The surface this nanobody covered was mostly helical, a stretch rich in lysines and other polar side chains with a small hydrophobic patch beside it. It belonged to a large polyvalent protein associated domain-containing protein, of which the sequence here may be a single domain.

Target: MSVTAEATRAIKKELKVLYPELKFSVSMRDYSVVNVILKEGDIDFKQYKTKEGEIYYTDDKRDYFNVNDCHIDSHWKGLARKIFKDILQIIYKHCGRHYDRNAGDMGADYAGWNYFIRVSVGSWCEPYVKKG

Starting nanobody: QVQLQESGGGLVQAGGSLRLSCAASGSISKFNSMTWYRQAPGKQREWVATMYTLIGPAYASSVEGRFTLSRDNAKNTVYLQMNSLKPEDTAVYYCNLRTPDGDYWGQGTQVTVSS

Predicted starting complex, target first:
């Protein structure tokens, strides 16, 4: 199993070391979904959208972003790109390969996701809190 | 313990190029990422670029398109190719290896870009 309570605790611990001024919630659902929520910190993420990111994340009134983990480089720039890629790297380290042409074992040519990733800045009922 | 050694800094005219190296003494499989920071006199340390082991690299907006990361796993070395250098790139460049057990830093290499 690639998504476990132990893996989520390890992810949260490593993120706290890497970004002590950011507050994360790391959780799992059904041993198949890993959630990383950036709850508060000293960074205004909205300023780091690329032109494509501005098109994709069109609702500037929301204090909540569901980060598309497949398009971090095209949607985000600067420090936000680094933070989101750091999160993905740490998830992959503890949960294992996210996409696998041969996932499912037997050496057959099989493609699929081994688990699902949700990364967000804030959440629906708890928007991201910008400190200072 | 991991030790990091930067090299490749120097004096160059604006528009020129330099290639920085960060050599690690420990196993390359021990680090998740290797990051270049820079610090000009009297300024805060600034993130420049990060090389990852499992995903593609990331660059600060001020250097994207001009700086390129690469690695040589056989030599446990990460390179920062710096093209189209500007006076604003003048700084001491540090490599950093962040692990769950803490940070490791090199001593820094000076880059000076003259007009």
């Amino acid at each position: 199993m690639s998504v476990t309570a132990e893996a989520t605790r390890a992810i949260k611990k490593e993120l706290k070391v890497l970004y002590p001024e950011l507050k994360f919630s790391v959780s799992m659902r059904d041993y198949s979904v890993v959630n990383v929520i950036l709850k508060e910190g000293d960074i205004d993420f909205k300023q780091y959208k690329t032109k494509e990111g501005e098109i994709y994340y069109t609702d500037d009134k929301r204090d909540y972003f569901n980060v598309n983990d497949c398009h971090i480089d095209s949607h985000w720039k600067g420090l936000a790109r680094k933070i989101f890629k750091d999160i993905l790297q740490i998830i992959y380290k503890h949960c294992g390969r996210h996409y696998d042409r041969n996932a499912g074992d037997m050496g057959a040519d099989y493609a699929g996701w081994n688990y699902f990733i949700r990364v967000s800045v804030g959440s629906w009922c708890e928007p991201y809190v910008k400190k200072g | 313990q991991v030790q990091l050694q930067e090299s490749g800094g120097g004096l160059v005219q604006a528009g020129g190029s330099l290639r920085l190296s960060c050599a690690a003494s420990g196993s390359i499989s021990k680090f998740n990422s290797m990051t270049w920071y820079r610090q000009a006199p009297g300024k805060q340390r600034e993130w420049v670029a990060t090389m990852y082991t499992l995903i593609g690299p990331a660059y600060a907006s001020s250097v994207e398109g001009r700086f390129t990361l690469s690695r040589d796993n056989a030599k446990n070395t990460v390179y920062l190719q710096m093209n189209s250098l500007k006076p604003e790139d003048t700084a001491v460049y540090y490599c950093n290896l962040r692990t769950p057990d803490g940070d490791y830093w090199g001593q820094g290499t000076q880059v000076t870009v003259s007009s």

At the start, the binder's CDR2 lay along the target helix running from R81 to K93, CDR1 reached target E14 and K93, and CDR3 touched target L18. All structures and outcomes here were computed, so they are plausible predictions that no measurement has checked.

The first trial, R98→H in CDR3, gave better predicted binding than the starting design. The arginine had rested on target L18 and hydrogen-bonded to its backbone. Histidine gave up that bond but lay against both target V17 and L18, suggesting that a compact ring suited this hydrophobic patch better than a long, charged chain. This variant became the current lead.

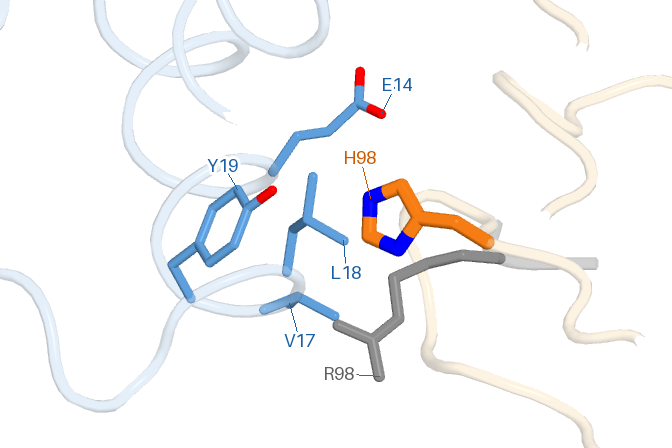
R98→H beside target E14, V17, L18 and Y19, with the old side chain gray, the new one orange and target residues blue. Throughout, dashed lines are the polar contacts of just the one model drawn; the text counts only contacts that most of the models share.

Carrying L54→F in CDR2, the binder was predicted to engage the target about as readily as before. Phenylalanine kept leucine's backbone hydrogen bond to target Q89 and its packing against Q89, Y92 and K93. The larger ring found no new partner, and leucine stayed.

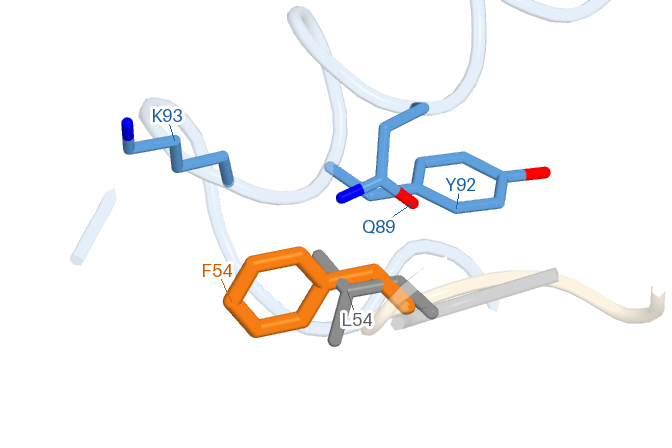
L54→F with target Q89, Y92 and K93.

Next came Y52→N in CDR2, modelled as a far looser binder than the current lead. The tyrosine had lain across target K85, D86 and Q89, hydrogen-bonding to the D86 side chain and the backbones of K82 and D86. The variant could not be placed reliably, probably because asparagine lacked the reach and surface to do those jobs.

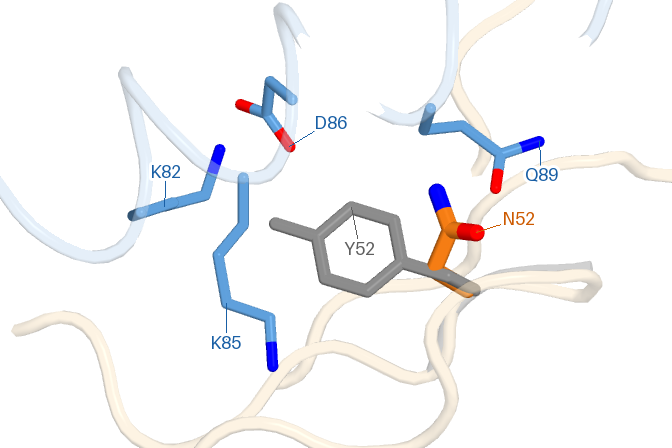
Y52→N laid onto the earlier pose, with target K82, K85, D86 and Q89.

For P100→A in CDR3, binding was expected to increase. Proline had rested against target E14, whereas alanine only grazed target K93. Elsewhere, binder W47 reached target R81 and the backbone of binder I55 bonded to target Q89, while binder G56 and P57 lost their backbone bonds to target K85. Removing the rigid proline may have let the binder settle differently. The substitution was carried forward.

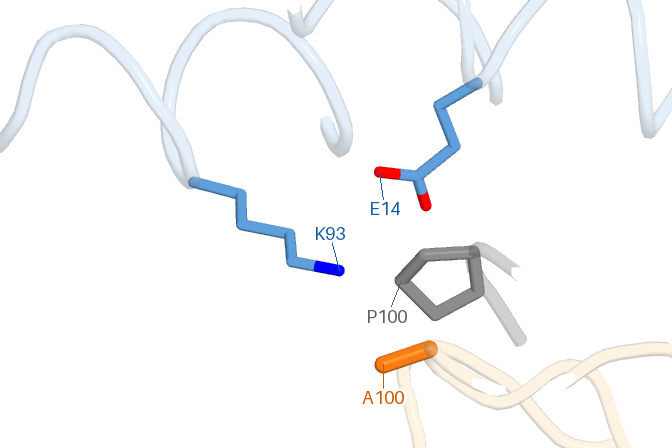
P100→A with target E14 and K93.

When Y59→D was introduced into CDR2, predicted binding was essentially unchanged. This position bonded to target R81 through its own backbone, which aspartate could do equally well. The salt bridge from binder E64 to target R81 disappeared at no evident net cost, and the current lead stood.

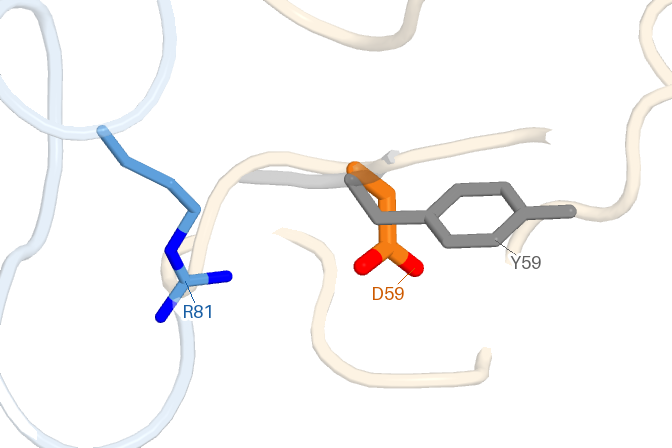
Y59→D with target R81.

With H98→R restoring the original residue, computed affinity fell sharply. Both side chains touched target L18, so the local contacts explained little. Binder G56 and P57 regained their bonds to target K85, but binder T35 and W47 came away from target K82 and R81, respectively, and binder I55 lost its bond to target Q89. Histidine was retained.

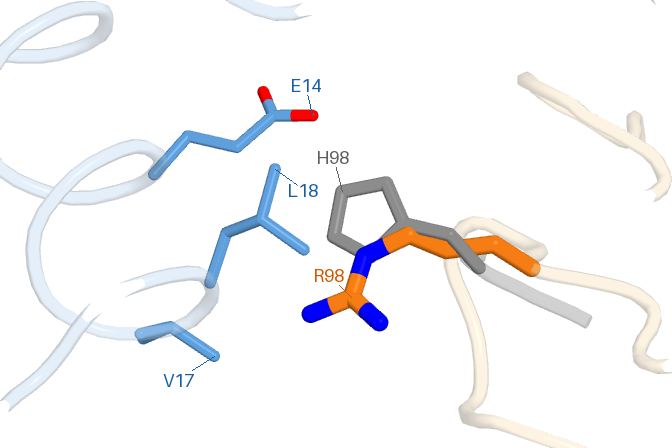
H98→R with target E14, V17 and L18.

N32→S in CDR1 was predicted to be far worse than the current lead. Serine preserved the hydrogen bonds to target E14, K93 and Q89 but lost the packing against K93. The pose shifted, and binder T35, W47 and I55 lost the same contacts as in the previous trial. Perhaps the shorter side chain could reach its partners only by pulling the binder out of position.

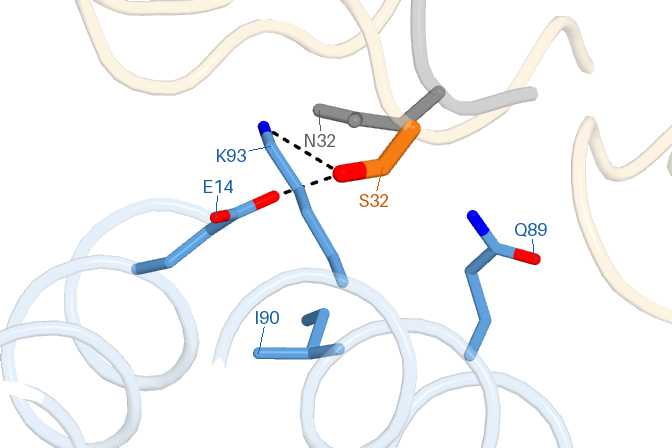
N32→S with target E14, Q89, I90 and K93.

Bearing Y52→L, the binder was expected to bind much less readily, and no dependable binding geometry emerged. Leucine offered hydrophobic bulk, but no hydroxyl for target K82 and D86. Taken with the asparagine result, this suggested that the site needed a long, flat side chain with a polar tip.

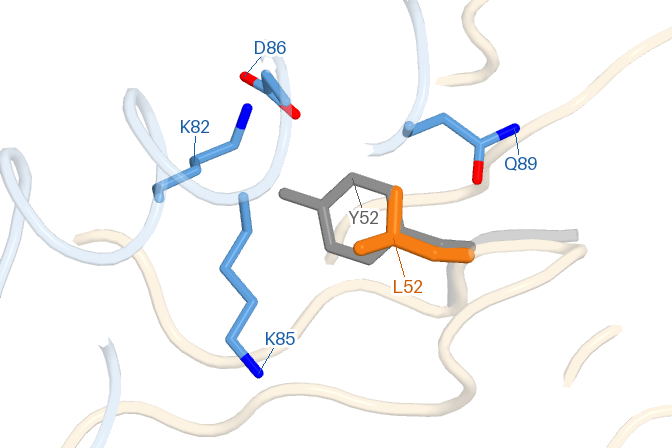
Y52→L laid onto the earlier pose, with target K82, K85, D86 and Q89.

The trial of T35→E in CDR1 yielded a far looser binder in the model. Threonine had sat against target K82. Glutamate formed a salt bridge with that lysine but also brought its charge close to target D86, and the repulsion may have outweighed the gain. Binder N32, W47 and I55 lost contacts too, while the bonds from binder G56 and P57 to target K85 returned.

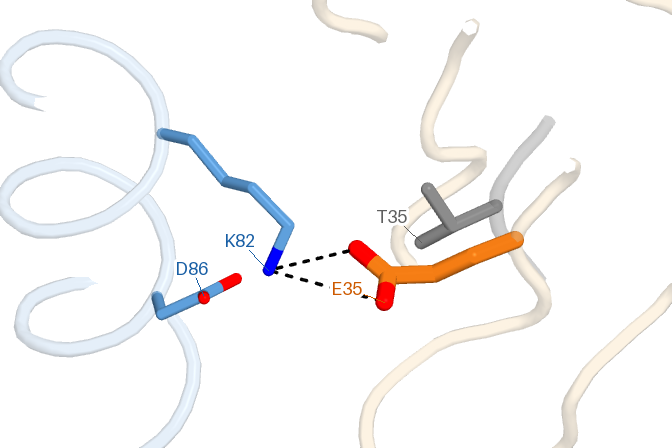
T35→E with target K82 and D86.

Once D103→N was made in CDR3, binding was expected to increase greatly. Aspartate had scarcely reached target L18, whereas asparagine packed against both V17 and L18. Binder H98 also gained a hydrogen bond to the backbone of target E14, although binder N32 stopped packing against target K93 and binder I55 let go of target Q89. Since the two side chains are nearly the same size, removing the charge probably made it easier to approach the hydrophobic patch. This became the current lead.

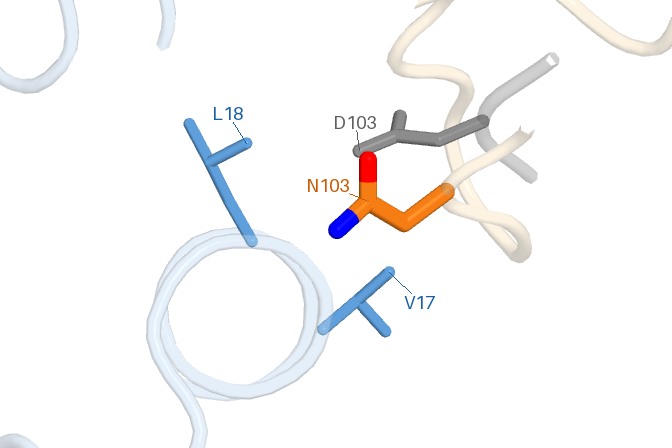
D103→N with target V17 and L18.

When N32→Q was introduced, predicted binding weakened. Glutamine kept the backbone bond to target Q89 and leaned on K93, but lost the hydrogen bonds to E14 and K93, as though the extra methylene carried the amide too far. Binder Y37 and Y52 also lost bonds to target K82, as did binder H98 to target E14.

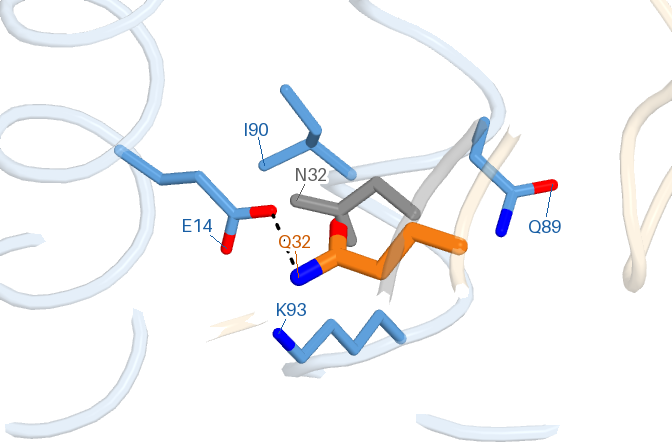
N32→Q with target E14, Q89, I90 and K93.

With H98→R tried alongside the binder's new N103, modelled affinity dropped steeply. Histidine had by now nestled among target E14, L18 and I90 while bonding to the E14 backbone. Arginine merely brushed E14 and L18, and binder T35 and Y37 lost their hold on target K82. The compact ring again seemed the better fit.

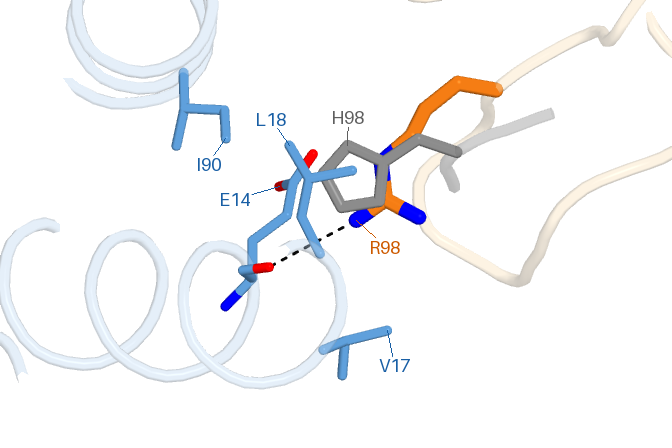
H98→R with target E14, V17, L18 and I90.

D101→E in CDR3 was computed to be about equivalent to the current lead. Aspartate had only skimmed target V17, and glutamate made no lasting contact, so there was apparently little to lose. Aspartate stayed.

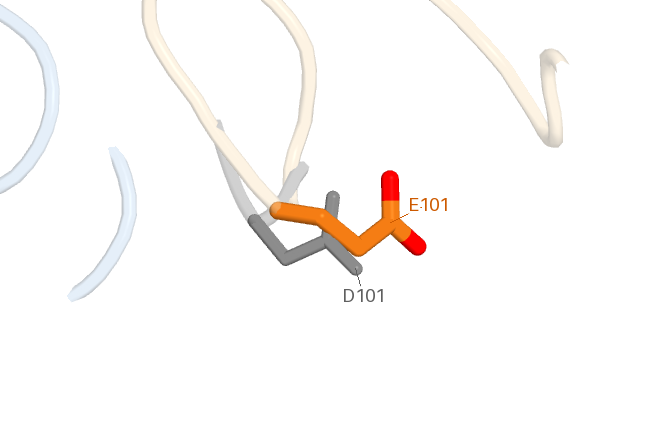
D101→E, with no target residue near enough to be drawn.

Given N32→S in this newer background, the binder was predicted to bind far less readily. Serine kept the bonds to target E14 and Q89 and packed against Q89, but lost the bond to K93. Binder I55 regained contact with target Q89, and binder H98 switched its bond from the backbone of target E14 to the side chain. With both shorter and longer replacements faring worse, asparagine's length appeared to matter.

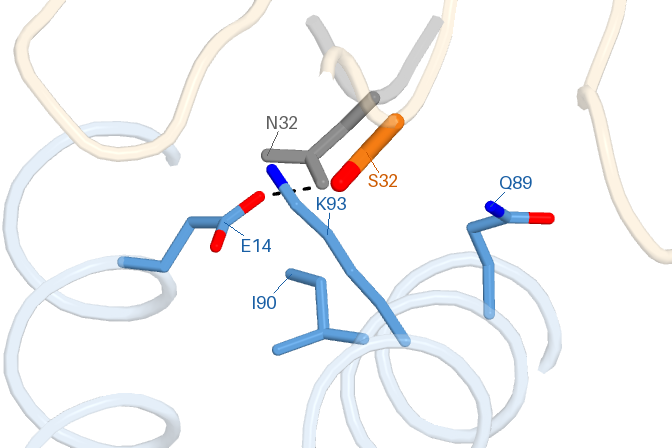
N32→S with target E14, Q89, I90 and K93.

The substitution A58→W in CDR2 produced a much looser predicted binder. Alanine had fitted against target K85, while the tryptophan variant had no trustworthy placement on the target. The likeliest reading was that the indole needed more room than was available beside the helix.

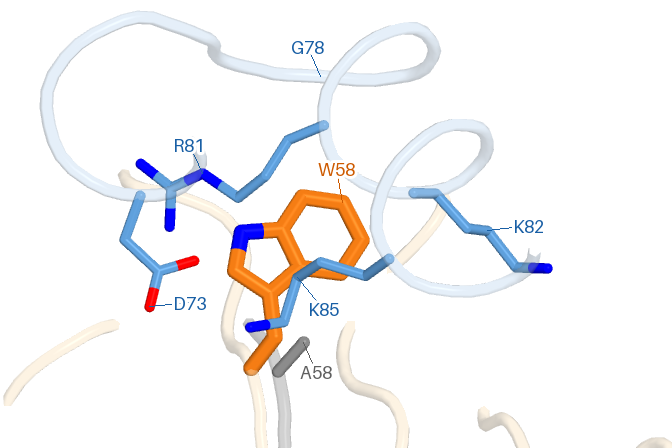
A58→W with target D73, G78, R81, K82 and K85.

For D101→I, binding was expected to stay level with the current lead. Isoleucine made only glancing contact with target V17, as aspartate had. This position seemed too peripheral to profit from losing its charge, and the substitution was not kept.

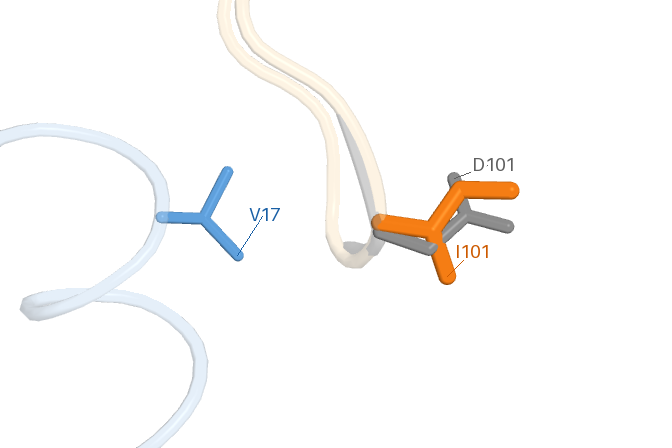
D101→I with target V17.

The best design overall combined R98→H, P100→A and D103→N, all in CDR3. It was predicted to bind far better than the start, with a confidently modelled interface.

Final nanobody: QVQLQESGGGLVQAGGSLRLSCAASGSISKFNSMTWYRQAPGKQREWVATMYTLIGPAYASSVEGRFTLSRDNAKNTVYLQMNSLKPEDTAVYYCNLHTADGNYWGQGTQVTVSS

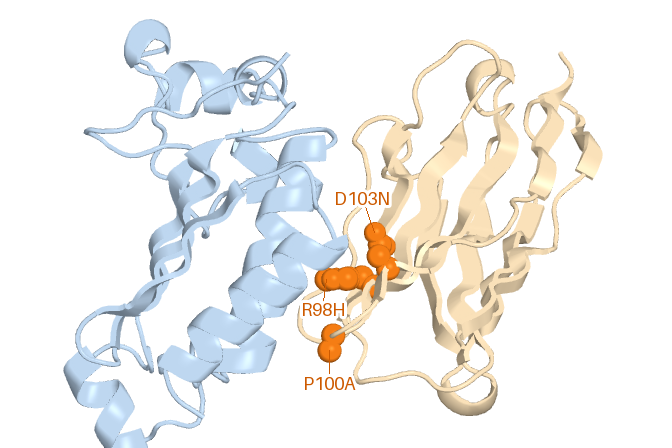
The final complex, with the target pale blue, the binder pale orange and the side chains that differ from the start as orange spheres.

Against this target, the predictions favored a binder with tyrosine at 52, spanning target K82, K85, D86 and Q89, and asparagine at 32, bridging target E14 and K93. Around these, binder L54 and I55 covered target Y92, with phenylalanine equally acceptable at 54, and the framework's Y37 and W47 rested on target K82. In CDR3, they favored histidine at 98 and neutral asparagine at 103 against the patch around target L18, with alanine in place of proline at 100. Binder positions 59 and 101 tolerated the replacements tried.

They argued against arginine at 98, a shorter or longer side chain at 32, a smaller one at 52, great bulk at 58, and an acid at 35, where target D86 lay beside K82. Nor did they reward the backbone bonds from binder G56 and P57 to target K85, which reappeared only in variants predicted to bind far more weakly.